Design review of a minibinder against a polyketide cyclase

The target was a polyketide cyclase from Solirubrobacterales, or possibly one domain of it.

Target sequence: MSHNTIVIEASAERVFAVLSDAFAYGQWVVGSETILDADPEFPATGSRFRHRVGSGPVKVRDYTEVVDGNPPYRLELLARARPLLGSAHVTMLVEPRGEASAFVTMIEHAATLPSRLVLNPLSDPLVHLRNAESLRRLKRLAEHGEAATATGPASAAAAGR

Starting binder sequence: QDFENMSFEERMEYAARQMLRKLRRLLRRARDDDGDGLSDEDVDRIALIIVLIIYFPQMHTPF

Predicted starting complex, target first:
């Protein structure tokens, strides 16, 4: 299990708008470069986005599914890697810290046996560093990025006010 | 000391190097307890392979 927290100097709603933009995950999640597509209802419960993972000649498709959510406070994801990686459960918590600031927490744990081999105690320091970097990228995107802001009506509606 | 000034890649490499050092120590201790014939080079090779298997997914797969 990995537990990471960061302060983001943006409203909880702004942070959650970024979390609601499936294509932004390629920008902030370490290891995710290409988002192939996303369900139009993302991040509604059961909705998915797909991304290509891997390096060099070994690439697989992977999808992330919304298990549950309570905008703008909580988003729970199941990241499924196929065929060799298994699943990870990721909880994003967004706690308002004032109108223009939030505590953002990322909790990750193995959901299946293959994921436990990757997320075991030997690998935990590496997972912690990786998720800390993902949160730093999320912070930059939420504070300075444009992709998930409410500049577009569709993006604002997707943020699920 | 300068960990906070490191880039992400440098922090990951540092952490992987620390893991490699710990794993070599553990494998050498297990070898010495069993009294088997693994050379220091064999132990180092095994440790490196294990670390690479753990490290690579952290850089190239999401979550």
């Amino acid at each position: 299990m990995s537990h990471n927290t960061i302060v983001i100097e943006a409203s909880a709603e702004r942070v959650f708008a970024v979390l609601s933009d499936a294509f932004a995950y390629g920008q902030w999640v370490v290891g995710s470069e290409t988002i192939l597509d996303a369900d139009p209802e993302f991040p509604a419960t059961g909705s998915r986005f797909r991304h290509r993972v891997g390096s060099g000649p070994v690439k697989v498709r992977d999808y992330t599914e919304v298990v549950d959510g309570n905008p703008p406070y909580r988003l729970e994801l199941l990241a499924r890697a196929r065929p060799l990686l298994g699943s990870a459960h990721v909880t994003m918590l967004v706690e308002p810290r004032g109108e223009a600031s939030a505590f953002v927490t990322m909790i990750e744990h193995a959901a299946t046996l293959p994921s436990r081999l990757v997320l075991n105690p030997l690998s935990d320091p590496l997972v912690h560093l990786r998720n800390a970097e993902s949160l730093r990228r999320l912070k930059r995107l939420a504070e300075h990025g444009e992709a998930a802001t409410a500049t577009g009506p569709a993006s604002a509606a997707a943020a699920g006010r | 000391q300068d960990f906070e000034n490191m880039s992400f890649e440098e922090r990951m490499e540092y952490a992987a190097r620390q893991m490699l050092r710990k794993l070599r120590r553990l494998l050498r201790r297990a070898r010495d307890d069993d009294g088997d014939g693994l050379s220091d080079e064999d132990v180092d090779r095994i440790a490196l392979i294990i670390v690479l298997i753990i490290y690579f997914p952290q850089m190239h797969t999401p979550f």

All structures and binding effects described here were predicted by a model, and none was measured experimentally.

1. Ala16Glu+Tyr55Met changed both helices of the starting binder, the first parent. Ala16 in helix 1 had grazed target Leu126, and Tyr55 in helix 2 had rested against it. Predicted binding was much weaker, and the parent was kept. The model could not place the variant reliably. A charge beside the leucine, or loss of the aromatic ring covering it, may have disrupted a nonpolar contact.

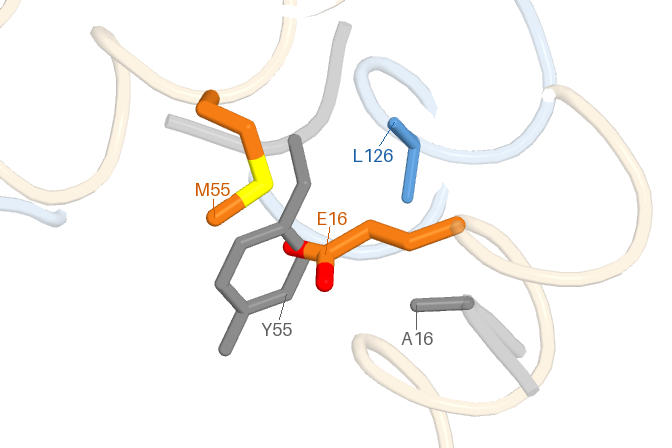
Ala16Glu+Tyr55Met near target Leu126, with old side chains in gray, new ones in orange and target residues in blue. Dashes in these pictures mark polar contacts in a single prediction; the text goes by what most predictions agree on, which may be fewer bonds.

2. Tyr55Trp+Phe63Glu enlarged the ring on target Leu126 and replaced the binder's last residue. From the terminal loop, Phe63 had nestled among target Tyr25, Val29, Ala79, Val90 and Met106, its backbone hydrogen-bonded to target Arg130. The pair was expected to hurt badly and was dropped. No dependable binding geometry emerged, plausibly because burying a carboxylate in a hydrophobic pocket is costly, although the tryptophan may also have contributed.

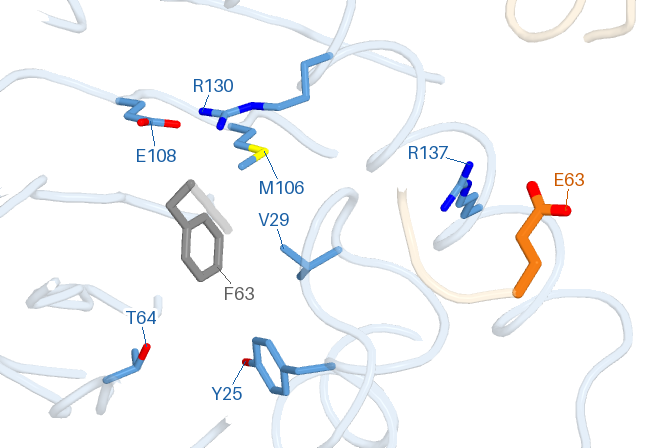
Phe63Glu overlaid on the parent's pose, with target Tyr25, Val29, Met106 and Arg130.

3. Phe56Thr+Thr61His altered a helix 2 residue that brushed target Ser55 and a loop residue that touched target Leu85 and bonded through its backbone to target Arg130. By the model, this variant was less likely to bind, so the parent stayed. Thr56 had no lasting contact, while His61 still met the leucine but lost the hydrogen bond. The larger side chain may have displaced the loop.

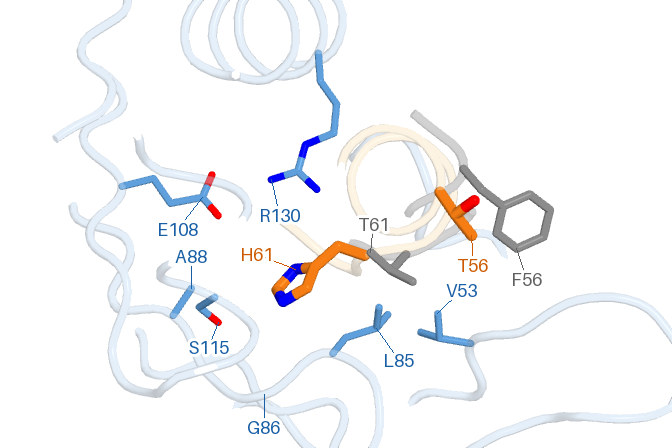
Phe56Thr+Thr61His with target Val53, Leu85 and Arg130.

4. Arg11Lys+Phe63Val exchanged a positive residue on helix 1, close to the similarly charged target Arg136, and shrank the side chain in the pocket. Predicted binding fell sharply, and the variant was set aside. Its position on the target was uncertain. Since lysine preserved the charge, the likelier cause was a valine too short to fill the pocket.

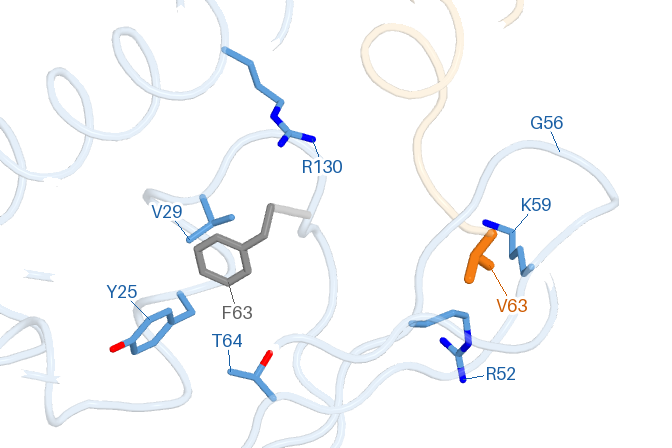
Phe63Val overlaid on the parent's pose, with target Tyr25, Val29 and Arg130.

5. Phe8Ala+Gln58Met removed a helix 1 ring that lay against target Val30, Arg130 and Glu133. It also replaced a helix 2 glutamine that contacted target Leu126 and hydrogen-bonded to target Arg130. The mutations were predicted to diminish binding greatly and were not kept. The model gave no trustworthy complex, perhaps because alanine left the surface beneath Phe8 uncovered, though neither mutation was tested alone.

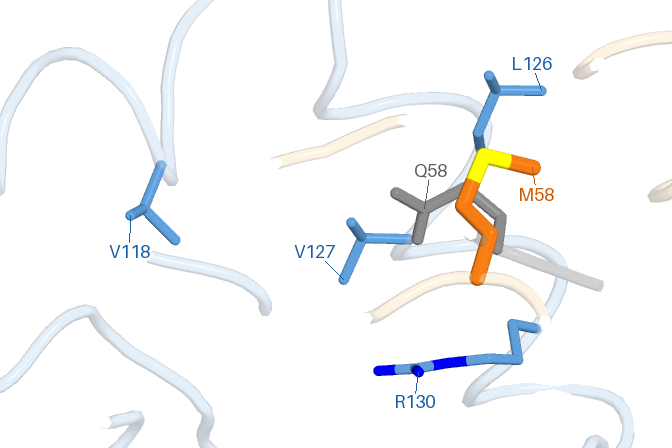
Gln58Met with target Val118, Leu126, Val127 and Arg130.

6. Arg11Lys+Gln58Leu again placed lysine near target Arg136 and replaced the glutamine beside target Leu126 and Arg130. Predicted binding was stronger, and this variant became the parent. Lys11 remained near the like charge. Leu58 gave up the hydrogen bond but kept both neighbors and added target Val118 and Val127, suggesting that this patch suited a nonpolar side chain. Elsewhere, binder Leu23 took over from Ile54 on target Leu122, binder Pro57 reached target Val118, and binder Phe63 met target Trp28.

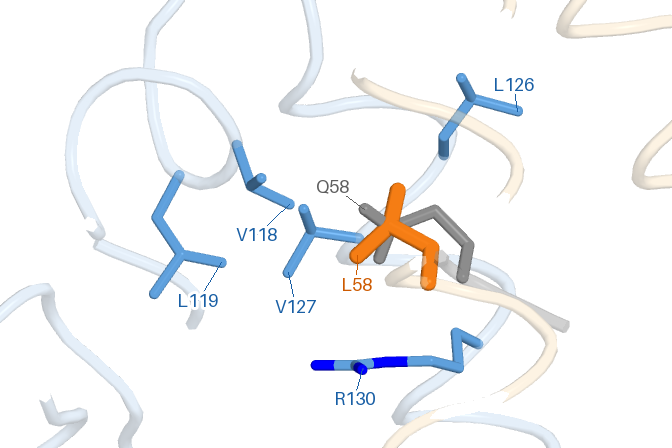
Gln58Leu with target Val118, Leu126, Val127 and Arg130.

7. Met19Leu+Met59Glu replaced two methionines. Met19 in helix 1 had leaned on target Leu122 and Leu126, whereas Met59 in helix 2 had only skimmed target Gly31. The model rated binding far less likely, and the parent stood. Without a reliable structure, the cause was unclear. Branched leucine may have fitted less well than flexible methionine, or glutamate may have brought charge too near the interface.

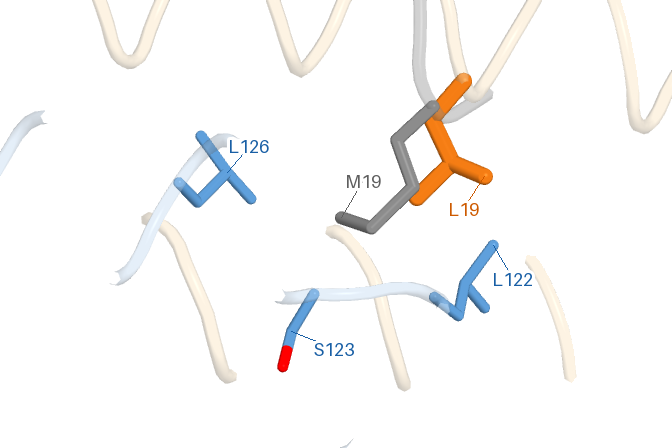
Met19Leu overlaid on the parent's pose, with target Leu122, Ser123 and Leu126.

8. Lys11Arg+Met12Lys restored the arginine near target Arg136 and charged a helix 1 position that had covered target Leu126 and Leu129. This was expected to hurt severely, and both mutations were discarded. The variant found no convincing placement. Arginine had been accommodated in the starting binder, so suspicion fell on Lys12, a positive charge facing leucines amid target arginines.

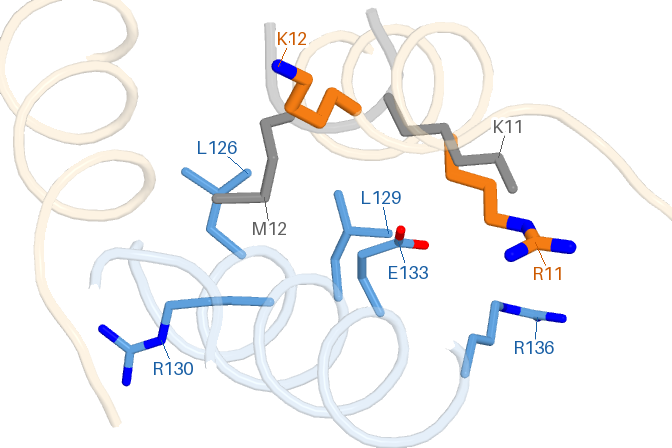
Lys11Arg+Met12Lys with target Leu126, Leu129, Arg130 and Arg136.

9. Thr61Ser+Phe63Tyr removed a methyl group and added a hydroxyl in the terminal loop. Thr61 had touched target Val53 and Leu85, and Phe63 had sat among target Trp28, Val29, Ala79, Val90 and Met106. Predicted binding weakened, leaving the parent in place. Ser61 lost its nonpolar contacts and formed a backbone hydrogen bond with target Gly31. Tyr63 moved toward target Leu85, Ala88, Ser115 and Val118, bonding to the leucine's backbone. The new bonds apparently did not repay the lost packing.

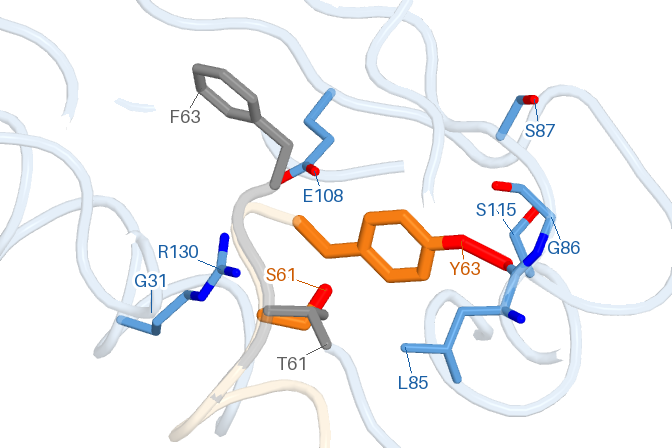
Thr61Ser+Phe63Tyr with target Gly31, Leu85, Ser115 and Arg130.

10. Asp2Ser+Thr61Val changed an N-terminal residue with no persistent target contact, along with the threonine against target Val53 and Leu85. The pair was predicted to boost binding and was carried forward. Ser2 stayed free, Val61 kept both contacts and the backbone bond to target Arg130, and binder Pro62 gained target Gly31. Valine resembles threonine in shape but lacks its hydroxyl, which probably suited these nonpolar neighbors. Removing the charge of Asp2 may also have mattered.

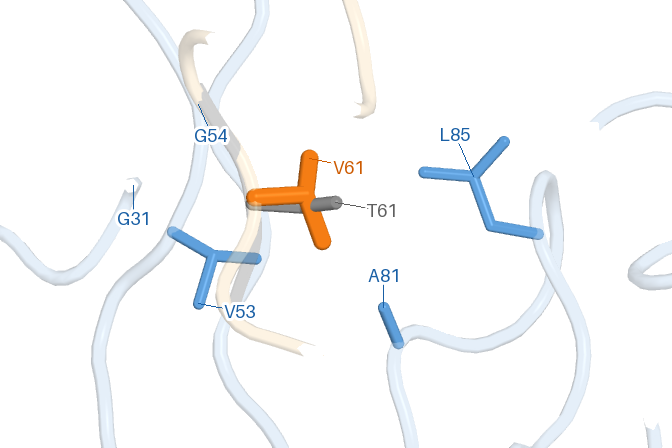
Thr61Val with target Gly31, Val53 and Leu85.

11. Phe8Glu+Val61Leu put an acid in place of the ring on target Val30, Arg130 and Glu133, and lengthened the side chain on target Val53 and Leu85. Much weaker binding was predicted, and the parent was retained. The complex was too uncertain to interpret. Glu8 may have sacrificed packing and repelled target Glu133, while Leu61 may have crowded the loop.

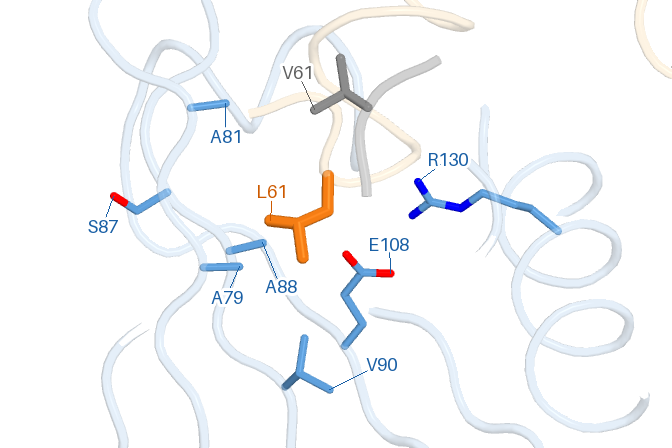
Val61Leu overlaid on the parent's pose, with target Ala79, Ala81, Ala88 and Arg130.

12. Lys11Ala+Lys22Ile removed two charges from helix 1. In this parent, Lys11 lay against target Leu129, and Lys22 just reached target Leu122. The variant was much less likely to bind, by the model, and was dropped. Ala11 only grazed its leucine, and Ile22 made no consistent contact. Lost reach or altered charge may have contributed, but these small contact changes did not explain so large an effect.

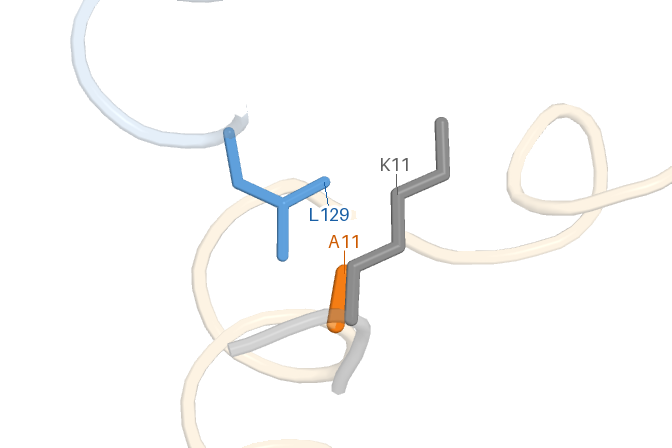
Lys11Ala with target Leu129.

13. Phe56His+Pro57Ile changed neighbors in helix 2, where Phe56 had rested on target Ser55 and Pro57 on target Leu85 and Val118. Together they were expected to help, and the variant became the parent. His56 hydrogen-bonded to the serine and Ile57 kept the proline's partners, although some packing elsewhere, on target Tyr25, Gly54 and Ser123, was lost. Histidine plausibly matched the hydroxyl better, and isoleucine may have offered more nonpolar surface or a more regular helix.

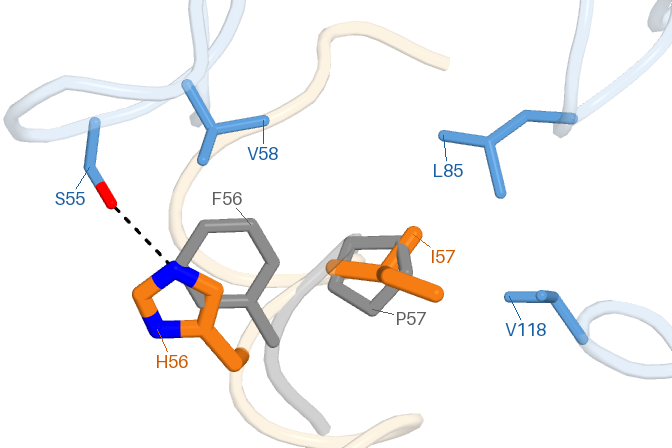
Phe56His+Pro57Ile with target Ser55, Leu85 and Val118.

14. Met59Ala+His60Ser trimmed the end of helix 2. Met59 had lightly touched target Val30 and Gly31, while His60 had contacted target Ser55 and shared a backbone hydrogen bond with target Gly54. The mutations were predicted to diminish binding and were not adopted. Ser60 kept the bond but settled against the glycine instead. Binder His56 lost its hydrogen bond, and binder Met12 and Met19 lost target Arg130 and Leu126, respectively, suggesting a wider loosening.

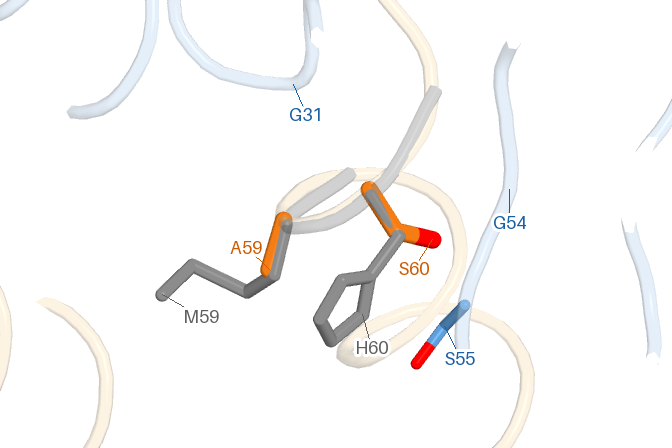
Met59Ala+His60Ser with target Gly31, Gly54 and Ser55.

15. Phe8Asp+Phe63Arg substituted charges for the ring on target Val30, Arg130 and Glu133 and the ring among target Val29, Ala79, Val90 and Met106. Predicted binding was far weaker, so the parent remained. No credible bound arrangement appeared. As with earlier replacements at these positions, lost hydrophobic burial was a likely cause.

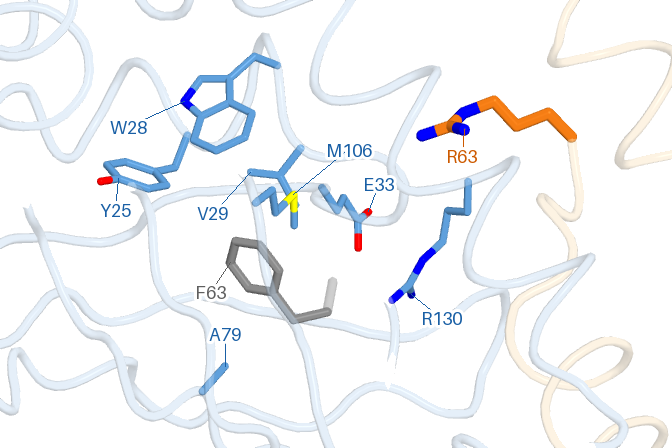
Phe63Arg overlaid on the parent's pose, with target Val29, Ala79 and Met106.

16. Ile49Thr+Ile53Thr made two helix 2 positions more polar, neither of which had a stable target contact. Predicted binding was essentially unchanged, and the parent was kept. The threonines also stayed clear of the target, which probably explained the tolerance, although binder Met19 lost contact with target Leu126.

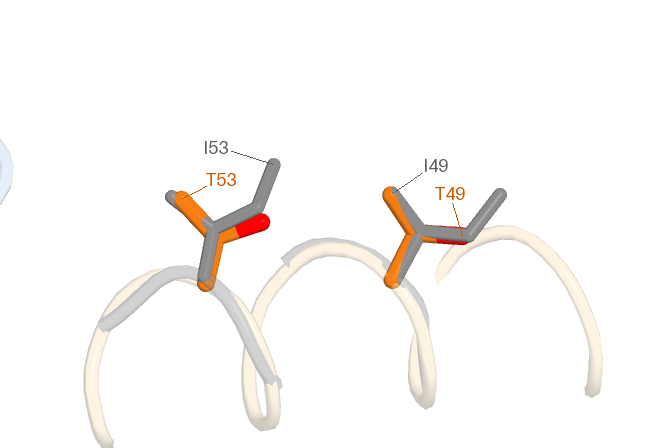
Ile49Thr+Ile53Thr, with no target residue near enough to be drawn.

The best design overall was variant 13, which carried Asp2Ser+Arg11Lys+Phe56His+Pro57Ile+Gln58Leu+Thr61Val. Its predicted binding was much stronger than that of the starting binder, and its interface was modelled with confidence.

Final binder sequence: QSFENMSFEEKMEYAARQMLRKLRRLLRRARDDDGDGLSDEDVDRIALIIVLIIYHILMHVPF

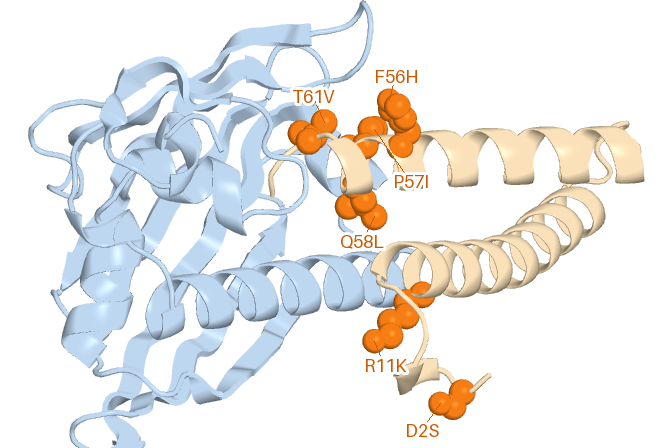
The final complex, with the target in pale blue, the binder in pale orange and side chains that differ from the start as orange spheres.

The predictions favored a largely hydrophobic interface, although paired mutations left each residue's share an inference. They favored phenylalanine at binder position 63, in the pocket of target Val29, Ala79, Val90 and Met106, and at position 8, against target Val30, Arg130 and Glu133. Binder Met12, Met19 and Leu58 supplied nonpolar cover around target Leu126, while the beta-branched Ile57 and Val61 suited target Leu85. Polar contacts fitted at the edge, where binder His56 bonded to target Ser55 and the backbones of His60 and Val61 bonded to target Gly54 and Arg130, respectively. Binder positions 49 and 53 tolerated threonine.

The model disfavored every variant that replaced binder Phe8 or Phe63, even with tyrosine at 63, as well as those replacing Met19 or Tyr55. It also weighed against variants with new charges at binder positions 12, 16 or 59, much shorter side chains at 11, 59 or 60, or a residue at 61 that departed from the compact, branched shape of valine and threonine.